The target was an IPT/TIG domain-containing protein from Rubrobacteraceae.

Target sequence: MSRRRRRRGPGSAKGRNRGGPRRRILITSASPTGEVKGPGTTIQAFVEAMDGSYLSRHDIDVYLDGQDMRFSYGRSSGRLTCSTGSLSSGTHTVEVEAYTEDDNGNSKTGRKRWTFMIKK

Starting nanobody, numbered sequentially along the chain: ELQLVESGGGLVQAGGSLTVSCAASGDISILLRMGWSRQAPGKERELVAEIYRNGDLYYADTVKGRFTISRDNAKNTLYLQMNSLKPEDTAMYYCAAKEREGGSFSITHWGQGTQVTVSG

Predicted complex (target, then binder):
């Protein structure tokens, strides 16, 4: 099957004709996932495109309880880390999202949400 | 659509200072983050500095202590104050802003760039 898609620039993901094979970005080894002795933690995950291409920080967002968080990302390792600072006791929700495009303009996406609990 | 226009680039002698600005066409107080990247001829674009919605800052190691990122939400303007400039800082400087569109993945807006040239 020949590829007919043209490369698209950033921000064109909402087009009706962005068909073709879906590309996945995997978010794996998410931590912490359970009880954490406070006062904070380091959120970790691996964020990697299925097609083996590299991602950059501009492709990734980290949210903690709905608030965007500063994070570090190793392009070659795929490792994401995010220090939380001090958190309140109780359940906290992490969401990691990733979006970019391949050379043909097809979207590559991933999204993972998980929780952990701070016990002080 | 959010537009970003950089200004303030120019020729400066090594050891000198320069401030570049980025005017946004919309409300920057609601953006996830804004930042500056630079690209020298023959090199990959590199992240220089970022400011997050909550005010957290990031600086590349090569500019720490010399560069200061700031914003003025009332004027919808992002700044990069560059001190102790070196010839290695010569590059096209790009403003970027990351926006989360209604329940979808975020997108990155880029300006056209402003040239900074540091002569020894």
């Amino acid at each position: 099957m020949s590829r007919r898609r043209r490369r698209r620039g950033p921000g064109s993901a909402k087009g009706r004709n962005r068909g073709g094979p879906r590309r996945r970005i995997l978010i794996t080894s998410a931590s912490p996932t359970g009880e954490v002795k406070g006062p904070g933690t380091t959120i970790q995950a691996f964020v990697e495109a299925m097609d083996g291409s590299y991602l950059s920080r501009h492709d990734i967002d980290v949210y903690l309880d709905g608030q965007d968080m500063r994070f570090s990302y190793g392009r070659s390792s795929g490792r994401l880390t995010c220090s939380t600072g001090s958190l309140s006791s109780g359940t906290h929700t992490v969401e990691v999202e990733a979006y970019t495009e391949d050379d043909n303009g097809n979207s590559k996406t991933g999204r993972k949400r998980w929780t952990f609990m701070i016990k002080k | 659509e959010l537009q970003l226009v950089e200004s303030g680039g120019g020729l400066v002698q090594a050891g000198g200072s320069l401030t570049v600005s980025c005017a946004a066409s919309g409300d920057i107080s609601i953006l996830l983050r804004m930042g500056w990247s630079r690209q020298a001829p023959g090199k990959e674009r590199e992240l220089v500095a970022e400011i997050y919605r909550n005010g957290d800052l990031y600086y590349a190691d090569t500019v720490k202590g010399r560069f200061t990122i700031s914003r003025d939400n009332a004027k919808n303007t992002l700044y990069l104050q560059m001190n102790s400039l070196k010839p290695e800082d010569t590059a096209m400087y790009y403003c970027a802003a990351k926006e989360r569109e209604g329940g979808s993945f975020s997108i990155t807006h880029w300006g056209q760039g402003t040239q900074v040239t540091v002569s020894g």

All structures and outcomes here were computed from predicted models of the binding interface, and none was measured.

The first mutant combined Y52A, D56L and L57R in the nanobody's CDR2. Tyr52 had hydrogen-bonded to the target's Arg57 and rested against its Met69 and Arg70. Asp56 grazed that same Arg70, and Leu57 bonded to it through the backbone. Predicted affinity was far lower than for the starting design, and the nanobody could no longer be placed reliably. Losing the tyrosine ring and bringing a positive charge toward Arg70 were both plausible causes.

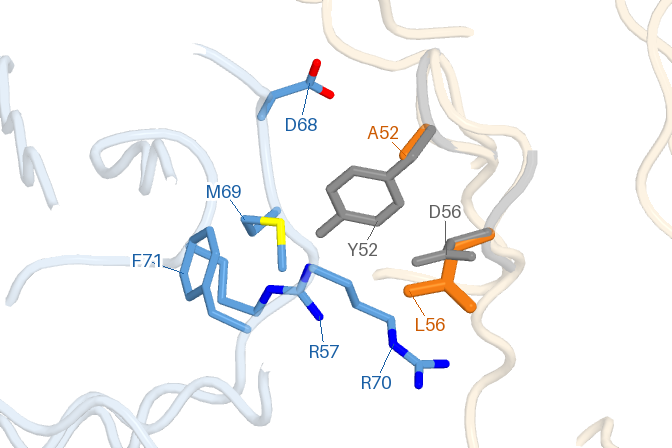
Y52A and D56L overlaid on the earlier pose near target Arg57, Met69 and Arg70, with old side chains gray, new ones orange and target residues blue. Dashes in these pictures mark polar contacts in a single prediction; the text goes by what most predictions agree on, which may be fewer bonds.

L32V, Y52W and R100N touched all three CDRs. Leu32 had lain against the target's Tyr63 and Asp68, and Tyr52 had bonded to its Arg57. Arg100 had leaned on target Tyr63 and formed salt bridges with Glu95 and Glu97, close to the like charge of Arg111. The modelled interaction got weaker. Val32 kept only Asp68, Trp52 reached target Phe71 but gave up the Arg57 bond, and Asn100 bonded to Tyr63. The lost salt bridges and tyrosine hydroxyl may have outweighed the contacts gained.

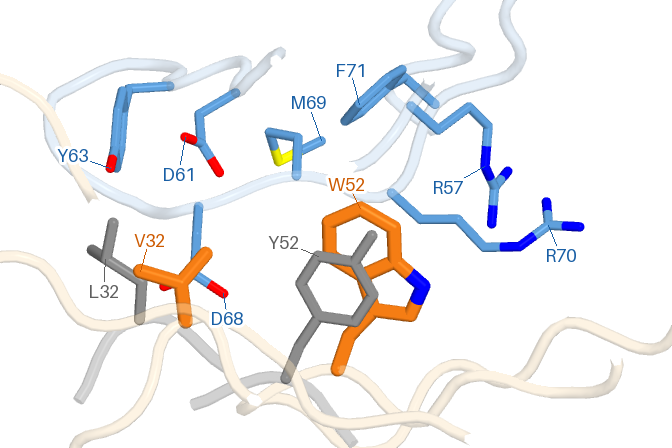
Y52W and L32V beside target Arg57, Tyr63, Asp68, Met69, Arg70 and Phe71.

Next came E50D, F105T and S106V. Glu50 had paired with the target's Arg57, and Ser106 had hydrogen-bonded to its Asp61. Phe105, in CDR3, had spread across the target strands carrying Glu97 to Tyr99 and Thr109 to Arg111. This was a much poorer predicted binder, with no dependable placement. A shorter acid, a missing ring and a missing hydroxyl could each have cost an interaction.

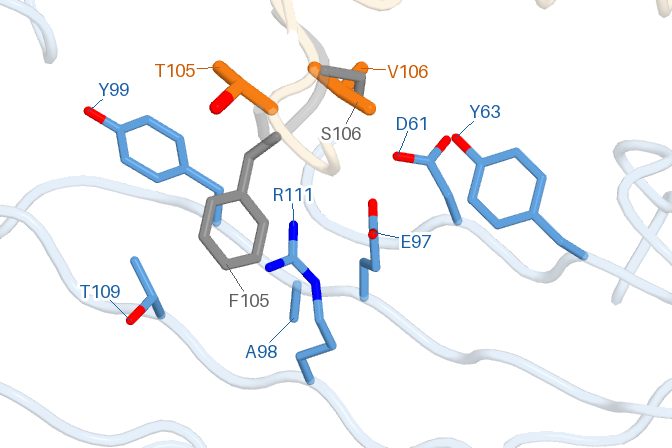
F105T and S106V on the earlier pose, with target Asp61, Glu97, Tyr99 and Arg111.

Another mutant carried R53G, N54Y and R100Y. In CDR2, Arg53 had only brushed the target's Asp68, and Asn54 its Gln67 and Asp68, while Arg100 held the target's Glu95 and Glu97. The combination was predicted to weaken binding severely, and its geometry was uncertain. Removing positive charges that faced acidic residues offered one explanation.

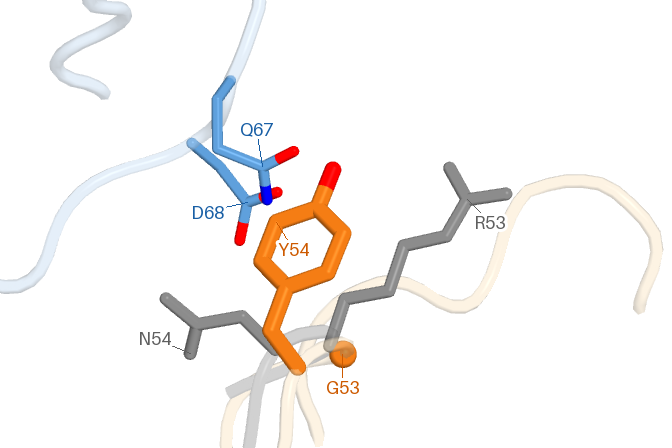
N54Y and R53G on the earlier pose, next to target Gln67 and Asp68.

R33Y was made alone. Arg33, in CDR1, had formed a salt bridge with the target's Asp61 and hydrogen bonds to the backbone of its Arg57 and Ile60. Predicted affinity was far lower, and no convincing complex emerged. A guanidinium group can pair with an acid while donating to backbone carbonyls, a combined job that tyrosine probably could not take over.

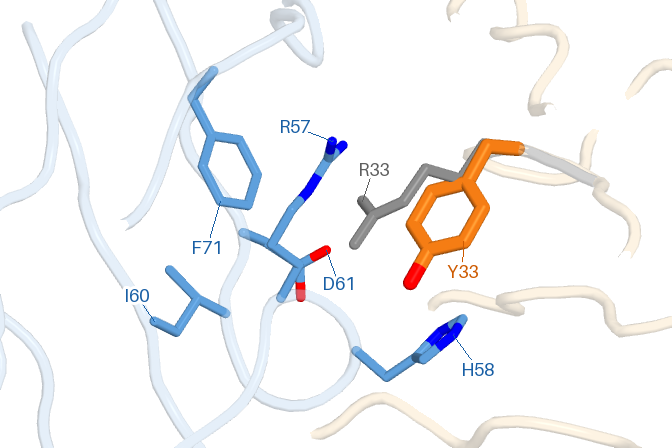
R33Y on the earlier pose, among target Arg57, Ile60, Asp61 and Phe71.

R100D reversed the charge of the CDR3 residue that had touched the target's Tyr63 and bridged to its Glu95 and Glu97. The mutation was expected to reduce affinity greatly. No trustworthy pose remained, but an aspartate here would likely be repelled by the very glutamates that had attracted the arginine.

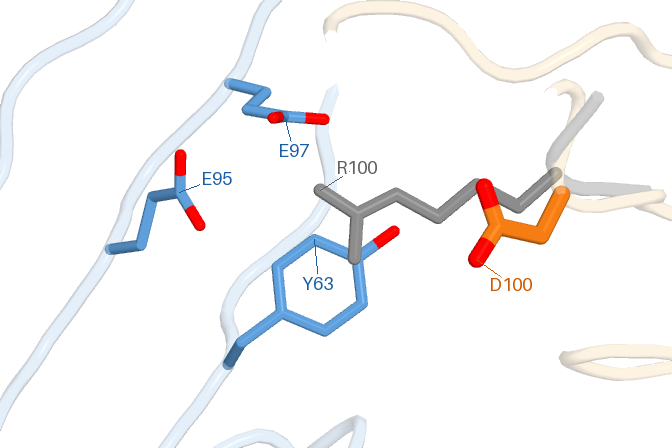
R100D on the earlier pose, facing target Tyr63, Glu95 and Glu97.

I107Y changed a CDR3 isoleucine that had no persistent contact with the target. The modelled interaction became much weaker, with no settled binding mode. The contacts did not explain this, although the larger ring may have disturbed the loop that presented the neighbouring Phe105 and Ser106.

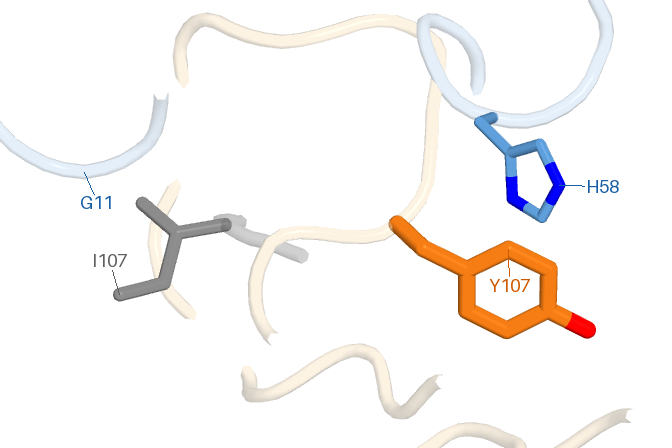
I107Y on the earlier pose, with target Gly11 and His58.

L32K, N54E and Y58H were tried together. Leu32 had rested on the target's Tyr63 and Asp68, whereas Asn54 only skimmed its Gln67 and Asp68, and Tyr58 its Arg57 and Arg70. The result was a poorer predicted binder whose contacts could not be read reliably. A new acid near Asp68 might have been unfavourable, but its effect could not be separated from the others.

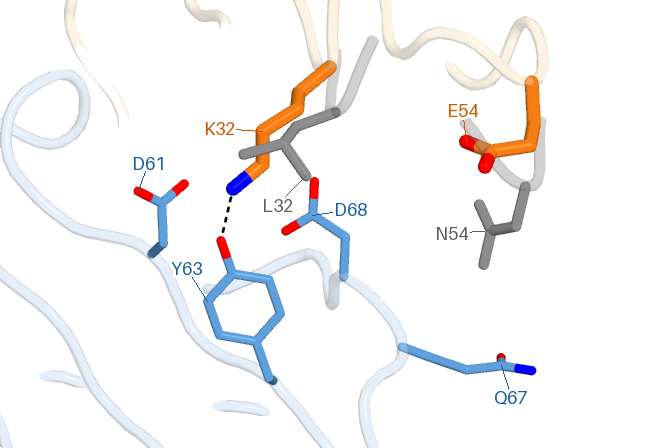
L32K and N54E near target Tyr63, Gln67 and Asp68.

R33K, N54D and S106T were all chemically modest substitutions. Arg33 and Ser106 had both engaged the target's Asp61, and Asn54 had sat at the edge of its Asp68. Predicted affinity was much lower, and the complex was poorly defined. Lysine keeps the charge but lacks arginine's flat array of donors, so the bonds to the target backbone may have suffered. Asp54 could also have been repelled by Asp68.

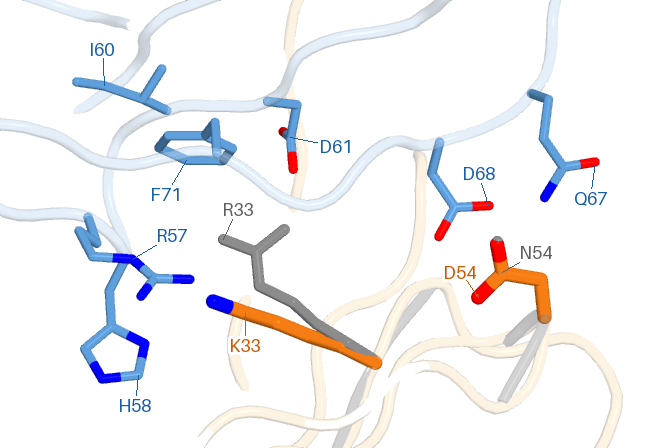
R33K and N54D on the earlier pose, with target Arg57, Ile60, Asp61 and Asp68.

Within CDR3, S104M, F105I and I107V came as a set. Ser104 had lightly touched the target's Glu97 and Arg111, Phe105 had covered the strands bearing them, and Ile107 had no regular partner. These mutations were predicted to weaken binding greatly, leaving the placement in doubt. Altering three closely spaced side chains may have changed how the loop met the sheet.

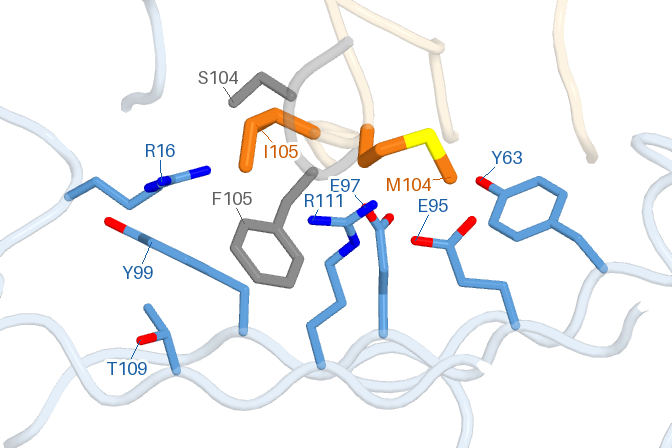
F105I and S104M with target Glu97, Tyr99, Thr109 and Arg111.

F105L by itself replaced the ring that had lain over the target's Glu97 to Tyr99 and Thr109 to Arg111. It gave a far poorer predicted binder with no reliable pose. With the rest of the loop as it then stood, leucine apparently could not substitute for the broad aromatic face. The starting design was still the running best.

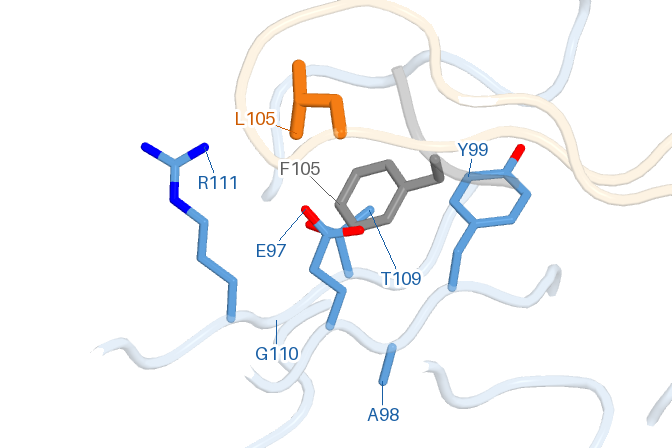
F105L against target Glu97 to Tyr99 and Thr109 to Arg111.

L32T put a small polar residue in CDR1, where leucine had contacted the target's Tyr63 and Asp68. This was expected to enhance affinity, and the mutant became the running best. Thr32 stayed against Asp68 and let go of Tyr63, which gained a hydrogen bond from the nanobody's Ser106, while Arg33 settled against target Phe71. The earlier mutant containing valine had shown these same shifts, though alongside other mutations. A smaller residue probably gave its neighbours room, and a hydroxyl may have suited the acidic surroundings.

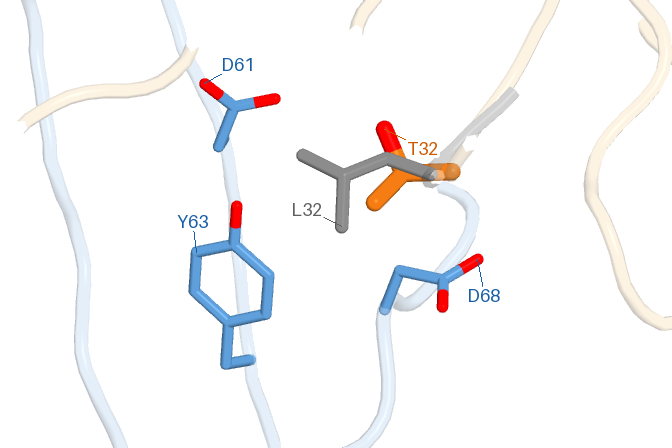
L32T beside target Asp61, Tyr63 and Asp68.

On the Thr32 background came I30V, R100K and T108I. Ile30 had no lasting contact, Arg100 now touched the target's Tyr63 and paired with its Glu95, and Thr108 grazed its Arg7 and His58. The modelled interaction got stronger, and all three mutations were carried forward. Lys100 kept Tyr63 and paired with target Glu97, though near the positive Arg111. Ile108 nestled against His58, the backbone of the nanobody's Gly103 bonded to Arg111, and Val30 stayed out of contact. Added packing with the charge preserved seemed a reasonable explanation, but no single mutation could be credited.

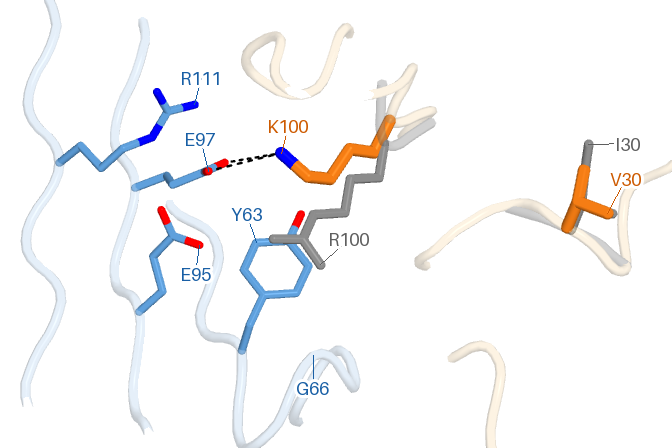
R100K and I30V with target Tyr63, Glu95, Glu97 and Arg111.

T32Q, D56N and F105P followed. In the running best, Thr32 lay against the target's Asp68, Asp56 against its Arg70, and Phe105 across its strands. Predicted affinity was far lower, with no credible docking. Proline both removes the aromatic surface and restricts the backbone, so it may have distorted CDR3, and glutamine put bulk back at position 32.

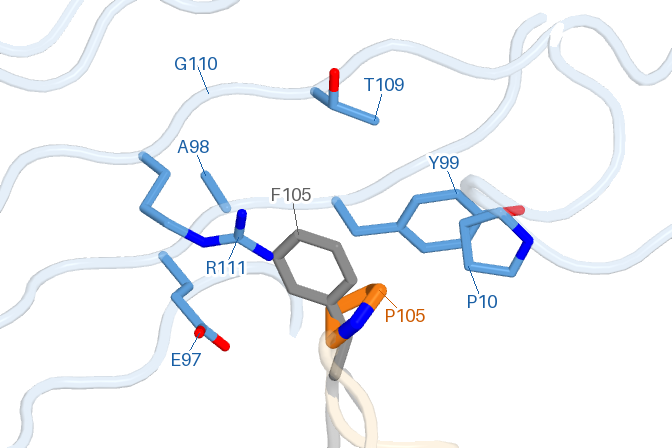
F105P near target Glu97, Tyr99, Thr109 and Arg111.

R33A, K100Y and F105S were then combined. Arg33 had held the target's Asp61, nearby backbone and Phe71. Lys100 had engaged its Tyr63 and Glu97, and Phe105 the adjoining sheet. Binding was predicted to weaken sharply, and no clear pose was found. Removing salt bridges and a large packing surface at once probably left too little to locate the nanobody.

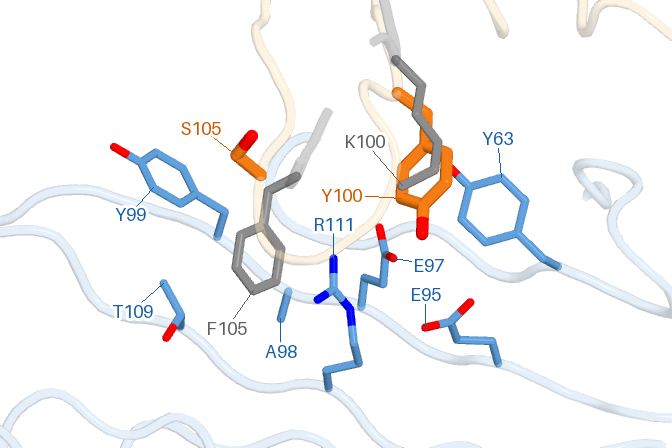
F105S and K100Y on the earlier pose, with target Tyr63, Glu97, Tyr99 and Arg111.

R33K, Y58F and F105Y each stayed within a side-chain family. Arg33 had bound the target's Asp61 and backbone, Tyr58 had leaned on its Arg57, and Phe105 had covered the patch around its Tyr99. The modelled interaction got much weaker, and the new contacts were uncertain. Both mutants containing Lys33 had now fared badly, suggesting that charge alone was insufficient there, although neither isolated that mutation.

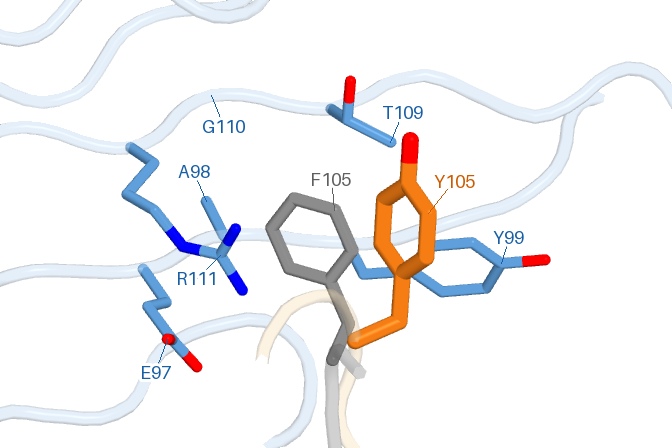
F105Y on the earlier pose, over target Glu97, Tyr99, Thr109 and Arg111.

E101R, G103D and F105L all fell in CDR3. Glu101 had no stable target contact, Gly103 had bonded through its backbone to target Arg111, and Phe105 still spanned the strands. Predicted affinity was higher, making this the running best. Leu105 covered a smaller patch of the target, comprising Glu97, Thr109 and Arg111. Asp103 kept the backbone bond despite lying near target Glu95, and Arg101 found no steady partner.

Elsewhere, the nanobody's Arg33 gained a backbone bond to target Asp68 while coming near the like charge of Arg57, its Leu47 reached target His58, and its Ser106 lost the bond to target Asp61. Since F105L alone had been so damaging in the starting design, its effect evidently depended on context. The new loop charges or the mutations already adopted may have seated CDR3 differently, but the contacts did not reveal which.

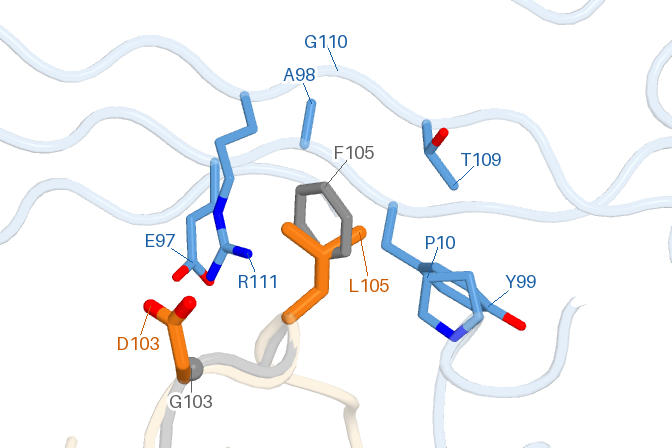
F105L and G103D, with the old binder laid onto the new pose, near target Glu97, Thr109 and Arg111.

S106A removed a CDR3 hydroxyl that by now bonded to the target's Tyr63 and Glu97. The mutation was expected to reduce affinity and was not kept. Ala106 retained only its backbone bond to Glu97. Although Leu105 gained contact with target Tyr99, Arg53 lost its bond to the target's Gly66 backbone and its packing against Asp68. The hydroxyl therefore seemed to contribute directly and perhaps to steady the wider interface.

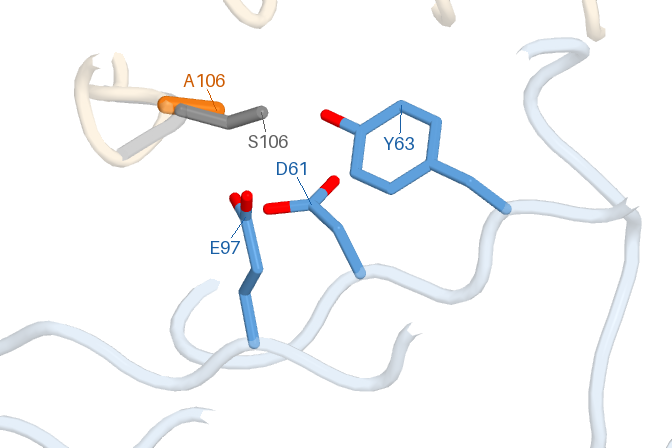
S106A beside target Asp61, Tyr63 and Glu97.

The best design overall carried I30V, L32T, R100K, E101R, G103D, F105L and T108I. It was a far better predicted binder than the starting nanobody, with a confidently modelled interface.

Final sequence: ELQLVESGGGLVQAGGSLTVSCAASGDISVLTRMGWSRQAPGKERELVAEIYRNGDLYYADTVKGRFTISRDNAKNTLYLQMNSLKPEDTAMYYCAAKEKRGDSLSIIHWGQGTQVTVSG

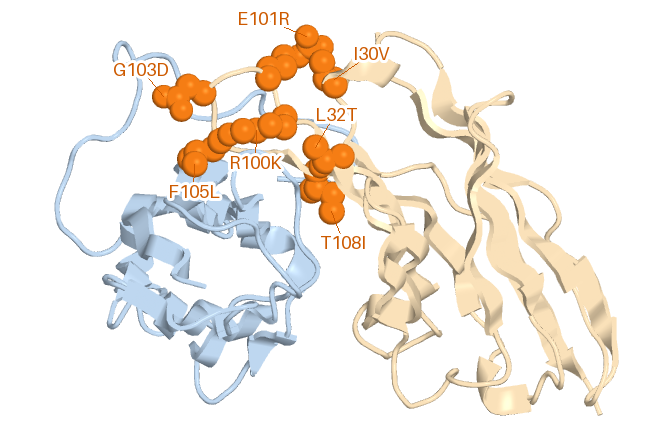
The whole final complex, with the target pale blue, the nanobody pale orange and side chains that differ from the start as orange spheres.

Taken together, the predictions favoured a binder that met this target's acidic residues with well-placed positive groups. Position 33 preferred arginine, which reached both target Asp61 and the nearby backbone, and the binder's Lys98 shared that acid. Position 100 suited lysine or arginine facing the target's glutamates, and Arg53 paired with target Asp68. Small polar residues fitted among these charges, with threonine at 32 against Asp68 and serine at 106 bonding to target Tyr63 and Glu97.

Around the target's Arg57 and Arg70, the favoured designs kept the binder's Glu50 and Tyr52, while Ile108 joined framework Leu47 and Trp110 against target His58, though none of these was tested alone. Position 105 called for a hydrophobic side chain over the sheet, either phenylalanine or, only in the remodelled design, leucine. The predictions argued against replacing Arg33, putting an acid at 100, removing the hydroxyl at 106, or placing tyrosine at 107, even though that position made no steady contact with the target.